Designing a nanobody against a Bacillus cereus group IrrE N-terminal-like domain-containing protein

Target sequence: MPKIYFRIFVSPDADISNERINWDLYIARRILKIQTWFIRNKEQGLNYFTLPKKYKFSDIVCRLSGKTEKELADYDPGTQKFKGDGRIINVYYLGGDAAGACEATGLSNNEATKGDFPILGSIYLSNNNTDEGKYLFSHELVHILFSRLVTTNEEGGNVRYDIIQDNPIEHDRDGHVTDVNNLMNRTTPVPTPFIEATRQAIRQGTPLPEIPQDLLTEKQREKALESQFVFK

Starting nanobody: QVQLVESGGGLVQPGRSLRLSCAASGYEVDEGEMAWYRQAPGKQRELVASISIVDKPNYADSVKGRFTISRDNGKNTVYLQMNSLKPEDTAVYYCNVIFDEYWGQGTQVTVSS

Folding the sequences together gives this model.
Amino acid sequence: MPKIYFRIFVSPDADISNERINWDLYIARRILKIQTWFIRNKEQGLNYFTLPKKYKFSDIVCRLSGKTEKELADYDPGTQKFKGDGRIINVYYLGGDAAGACEATGLSNNEATKGDFPILGSIYLSNNNTDEGKYLFSHELVHILFSRLVTTNEEGGNVRYDIIQDNPIEHDRDGHVTDVNNLMNRTTPVPTPFIEATRQAIRQGTPLPEIPQDLLTEKQREKALESQFVFK
Amino acid sequence: QVQLVESGGGLVQPGRSLRLSCAASGYEVDEGEMAWYRQAPGKQRELVASISIVDKPNYADSVKGRFTISRDNGKNTVYLQMNSLKPEDTAVYYCNVIFDEYWGQGTQVTVSS
């Protein structure tokens, strides 16, 4: 079964109650038909790392890496074990009042069109721990899995980097589709009926409900699983 | 292959304690939400206790304050400490990985005078 490795970071003020991390990983497993693996915090006996200070989602630029994304990318307790190999996806549960999620096509410096390799493997989650938001992690994960780096050598020796979304169905420039039931619709479908049914099945020890089959097409799933972040 | 093996069940008198163990192989108990369910004769199976990947426990109202779920990652084992047992706790107890739907075969707990 295909595997994706995550390194999970939590702001001291982020709300991860009500099994938030477990739900996000579970939903991704059901949508993509993958195993979710994570880098463990052995020193604290946890499956996540607490960030050394409070970070707010409102400070995240998304898509283009800002100052906060770069600061977060430099933080890694135990970095010597996990050198930035580009195949581990960093997940940041952040604080503050803003709602949303995004991924970064972050660059290691401020010049988006020059010399540096974009950082593709980061997901930023706001402090929105609601059922309505439980497809957002998977939405941003699929953006990462559809992302392909294209380099262009330009006159003067400059190298330009473009991030292309390899979504196999018709989509806009950002990789978003018009089907409102598809996970990659810009508004992202609302998962509440699935979450409620799953909680009921958990309480009763009955088989878990199927996730809505129209969230991703088989072609979308097959393409996502071709990503460099997916281990066979 | 994933295997979950429950042990520690038995016949006990009301008010006594038992500790159930769930030994896992082919699965790391700290990588998922581990749970204990029970099923009494003629009744639906019910969730008794769970422990999340962030070590937060959750309990059914009927067992709060009496039962404690824990795990030992070094032994790859999940425990259910059951104190102040009552006749209504009589059931087959099952270990489970909630989101991956792995089940043990169960261990019988009987609370009777």

The site includes target helices bearing I21, N22, W23, Y26, R29 and I202, a strand bearing W37 and F38, and loops bearing I16, E19, R40, N47, Y48 and L208. The binder meets it with all three CDR loops and some framework. Numbering is sequential along each chain, not by an antibody scheme. All structures and outcomes here are computed by a model, not measured.

The starting nanobody is the first working design. What happens when it takes I98F and F99W in CDR3?

Result: Predicted binding is far weaker. Originally, binder I98 rests on target I202, while F99 sits among target N22, W23, Y26 and I202. The variant cannot be placed reliably, so crowding by the larger rings is only a guess.

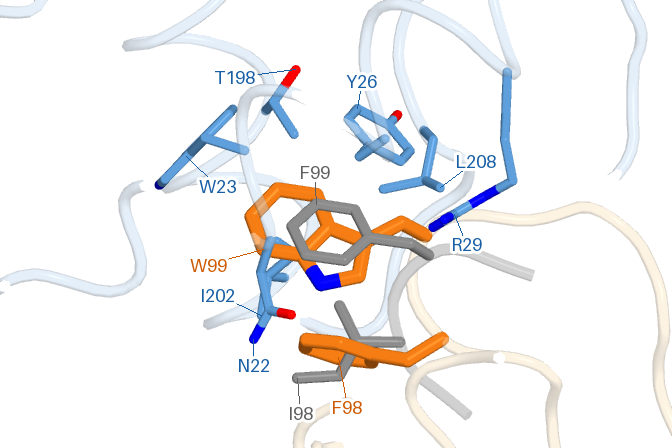
I98F and F99W near target W23, Y26 and I202, with old side chains gray, new ones orange and target residues blue. Throughout, dashed lines are the polar contacts of just the one model drawn; some don't hold up in repeat predictions, and the text doesn't count them.

How do I98L and E101W, also in CDR3, fare?

Result: They come out far behind in the prediction. Binder E101 touches target L208 and hydrogen-bonds to its backbone, a role tryptophan may fill poorly. With no dependable pose, neither substitution can be singled out.

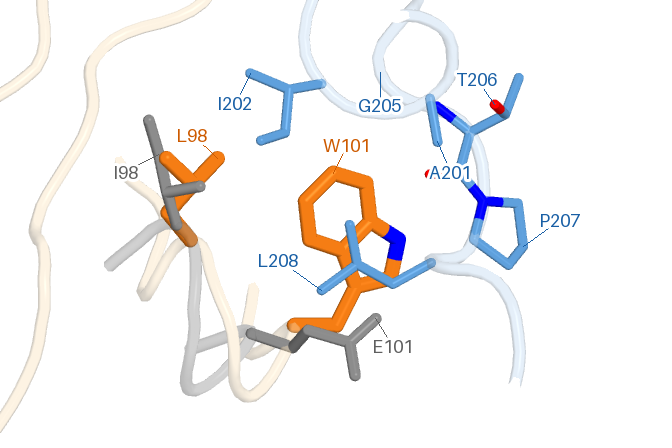
I98L and E101W near target I202, P207 and L208.

What about I53L in CDR2 with F99P?

Result: The modelled interaction gets much weaker, and the pose is uncertain. Binder I53 normally lies against target I21 and N22. Leucine branches differently, while proline removes the aromatic ring at 99 and constrains the backbone. Either could disturb the fit.

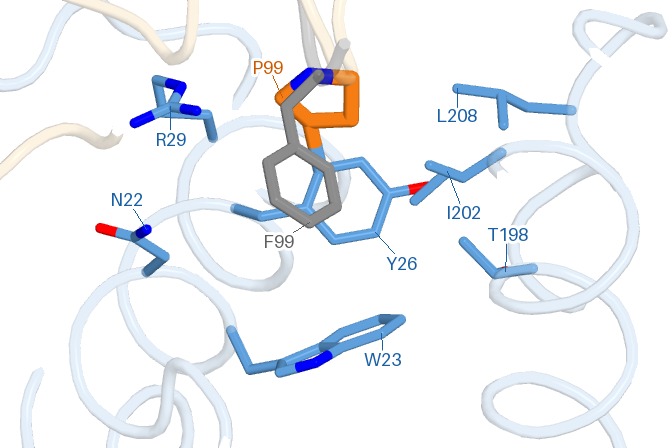
F99P near target W23, Y26 and I202.

Suppose I98F is paired with F99Y instead?

Result: Predicted binding is much weaker, with no trustworthy placement. Both binder positions originally touch target I202, so the space around it may not accept this added bulk.

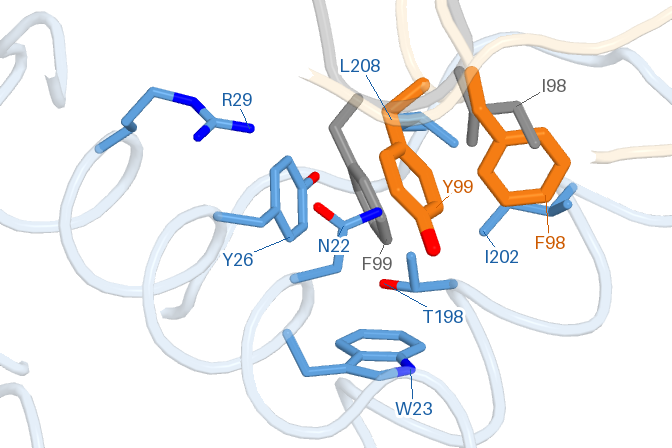
I98F and F99Y laid onto the earlier design's pose, near target Y26 and I202.

What do the smaller side chains of I53S and F99A do?

Result: This pair falls far behind in the prediction. Its contacts cannot be read with confidence, but trimming both residues plausibly removes nonpolar surface that covers the target helix around N22.

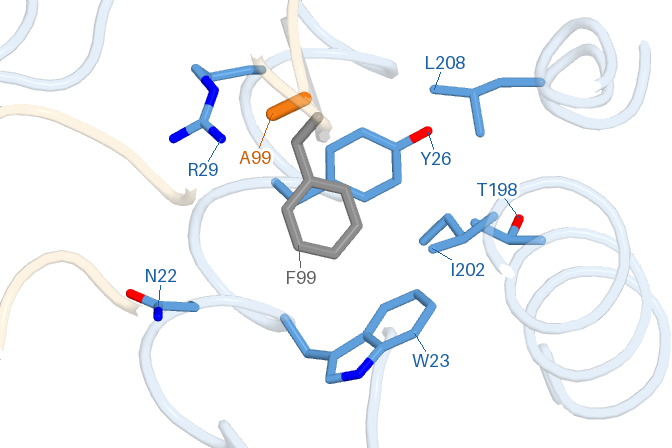
F99A near target N22, W23 and Y26.

How does a round of E31V in CDR1 and D55Y in CDR2 turn out?

Result: Predicted binding is about the same. Binder V31 adds target W37 to the F38 contact E31 makes. Where D55 has no steady partner, Y55 lies against target I16, E19, I21 and N22 and hydrogen-bonds to the backbone of I16, R20 and I21. Binder E28, I53 and V54 also gain contacts, but L47 leaves target R203 and F99 leaves target N22. Gains and losses may cancel, and the working design stays.

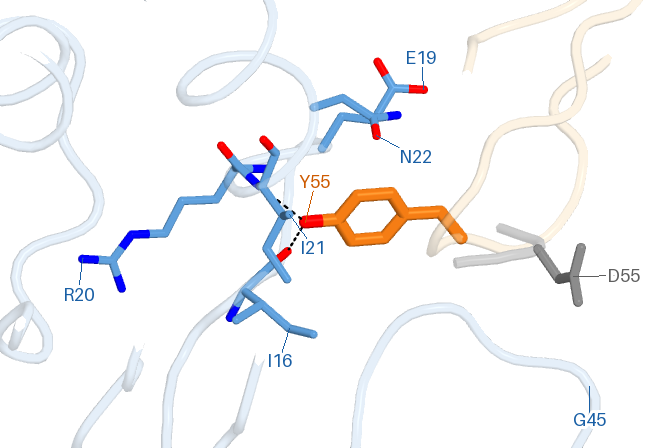
D55Y near target I16, E19, R20 and I21.

What follows from E33W in CDR1 and V54I in CDR2?

Result: The modelled interaction gets far stronger, and both substitutions enter the working design. Binder E33 holds a negative charge close to target E19, whereas the neutral W33 packs against E19, N22 and I202. I54 keeps valine's contact with target Y48 and reaches I16. Hydrogen bonds also appear from the binder's I53 backbone to target N22 and from binder N58 to target E19. Relieved repulsion and fuller packing are likely reasons, though this round does not separate them.

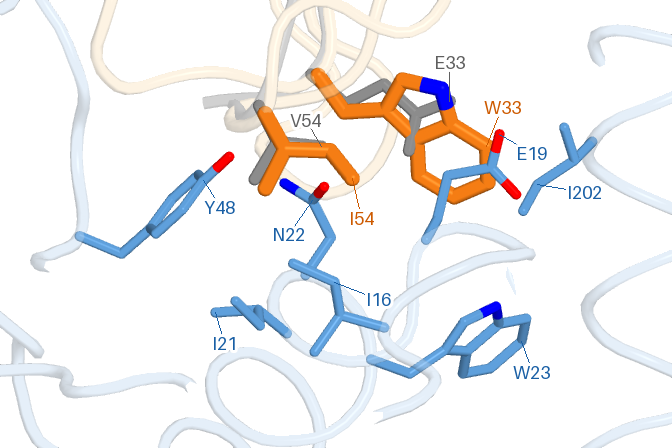
E33W and V54I near target I16, E19, N22, Y48 and I202.

What if this new working design takes I54V and I98T?

Result: It comes out far behind in the prediction. Binder V54 still touches target I16 and Y48, and T98 still touches I202, so the contacts do not explain the drop. Threonine's polar hydroxyl may suit that nonpolar neighbor poorly.

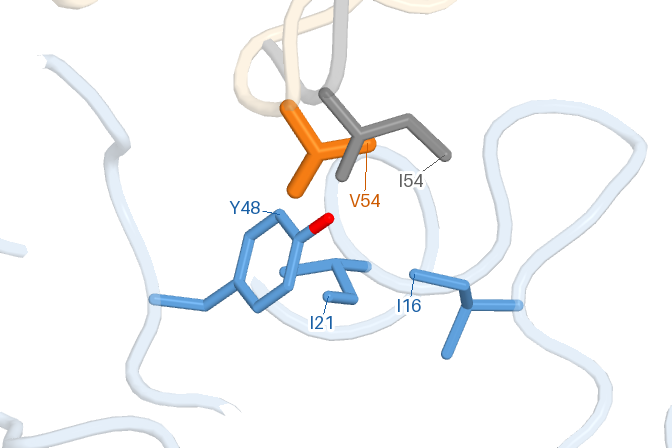
I54V near target I16, I21 and Y48.

How do W33Q and I54F compare with the working design?

Result: Predicted binding is far weaker. Binder Q33 only grazes target E19 and N22 and lacks tryptophan's reach to I202. F54 keeps target Y48 but trades I16 for I8, I21 and N47, and binder N58 loses its hydrogen bond to target E19. Losing the broad ring at 33 may matter, as may the bulk at 54.

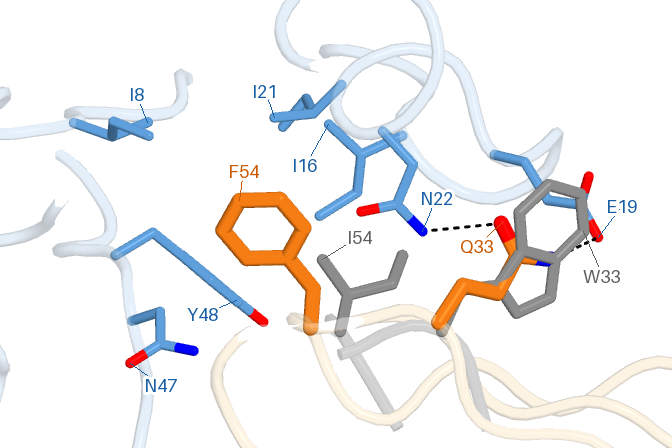
W33Q and I54F near target I8, E19, N22 and Y48.

Where do I53G and I98D lead?

Result: The modelled interaction weakens greatly, and no reliable pose emerges. Glycine removes the side chain that meets target I21 and N22, and may loosen a backbone that bonds to N22 and N47. Aspartate puts a charge where binder I98 meets the nonpolar target I202.

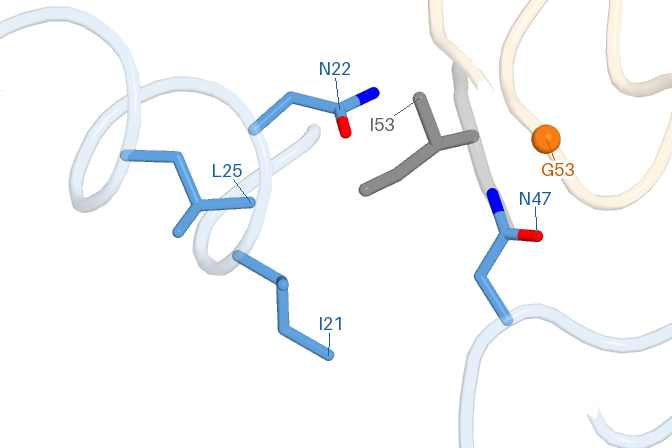
I53G near target I21, N22 and N47.

What is the effect of E28D and E31Q in CDR1?

Result: Predicted binding is stronger, and both are carried forward. Binder E28 has no steady contact, but D28 rests against target W37. Q31 keeps target F38, adds W37 and hydrogen-bonds to the F38 backbone. An amide can donate a hydrogen bond where a carboxylate cannot, which may suit this strand, but the credit belongs to the pair.

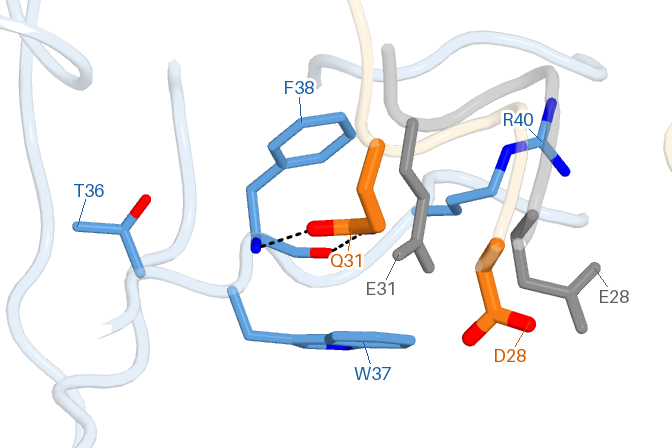
E28D and E31Q near target W37 and F38.

From there, what do Q31Y and F99L bring?

Result: The variant lands far behind in the prediction. Binder Y31 keeps glutamine's contacts, although D28 loses target W37. L99 retains target Y26 and I202 but gives up N22 and W23, suggesting that leucine cannot span the space phenylalanine fills.

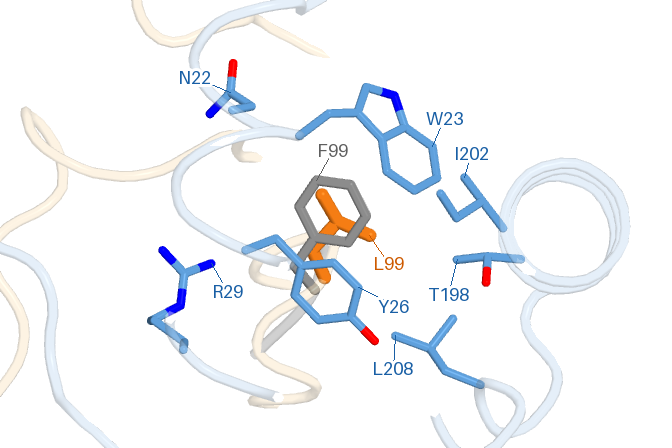
F99L near target N22, W23, Y26 and I202.

How does the working design respond to D28Y and D30N in CDR1?

Result: The prediction is essentially level, and neither is kept. Binder Y28 touches target W37 as D28 does. N30 loses the salt bridge to target R40 but keeps its packing there and the backbone hydrogen bond to N47, so the charge at 30 appears dispensable.

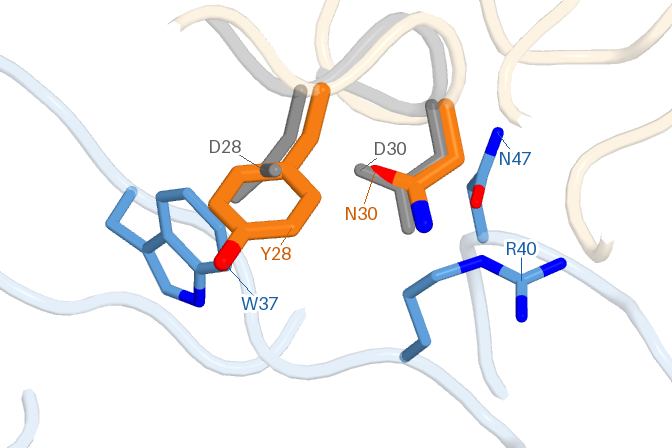
D28Y and D30N near target W37, R40 and N47.

What comes of F99Y with D100E in CDR3?

Result: Predicted binding is weaker. Binder Y99 keeps phenylalanine's partners and adds target T198, while E100 preserves the salt bridge to target R29. However, binder W33 loses target I202, and I53 loses its backbone bond to target N22. The larger side chains may nudge the other loops out of place.

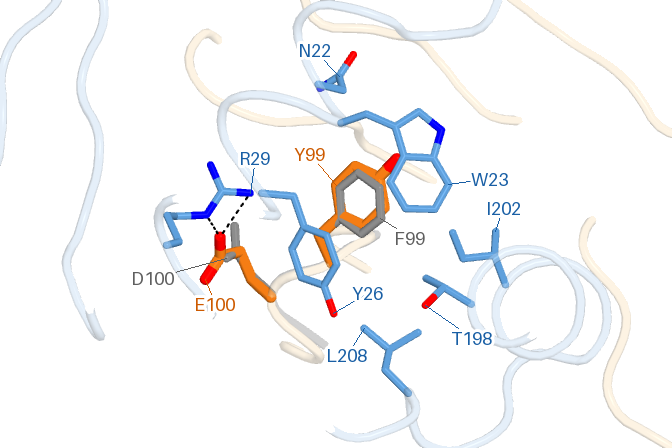
F99Y and D100E near target Y26, R29 and T198.

What happens with D30G and I54V?

Result: The modelled interaction is little changed, and the working design stays. Binder G30 keeps the backbone bond to target N47 but loses R40, which forms a salt bridge with binder D28 instead, perhaps compensating. V54 retains target I16 and Y48. Its tolerance here points toward I98T as the earlier liability and E33W as the main earlier gain, though neither is tested alone.

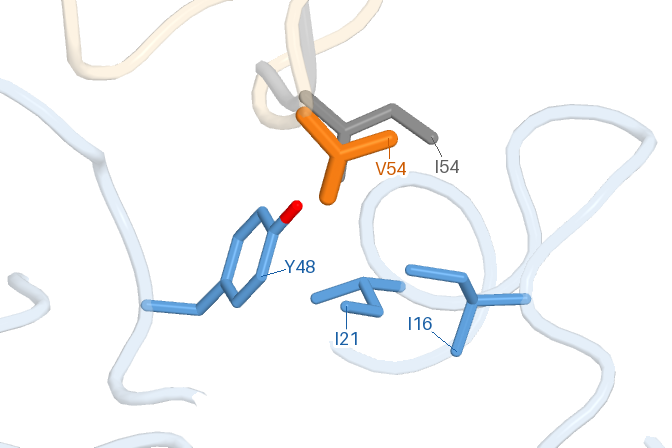
I54V near target I16, I21 and Y48.

The best design overall carries E28D, E31Q, E33W and V54I, with a confidently modelled interface and far stronger predicted binding than the start.

Final sequence: QVQLVESGGGLVQPGRSLRLSCAASGYDVDQGWMAWYRQAPGKQRELVASISIIDKPNYADSVKGRFTISRDNGKNTVYLQMNSLKPEDTAVYYCNVIFDEYWGQGTQVTVSS

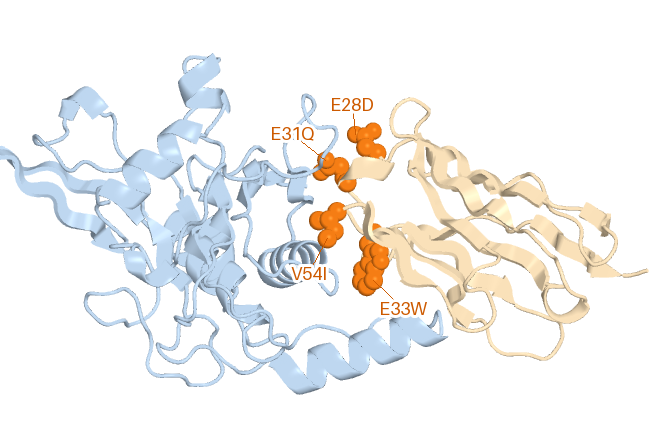
The whole final complex, with the target pale blue, the binder pale orange and side chains changed from the start as orange spheres.

The predictions favor a binder that covers the target helices with well-fitted nonpolar side chains: W33 against target E19, N22 and I202, I53 on target I21 and N22, I98 on target I202, and F99 among target W23, Y26 and I202. Isoleucine or valine serves at binder 54. Around this core, they favor binder D28 with Q31 along the target's W37 and F38, and retain binder D100 beside target R29 and E101 beside target L208. Binder positions 28 and 30 allow some variety. Judging from paired substitutions, the things to avoid are a negative charge facing target E19, a polar or bulky residue at binder 98, a shrunken side chain at 53, and replacing the phenylalanine at 99.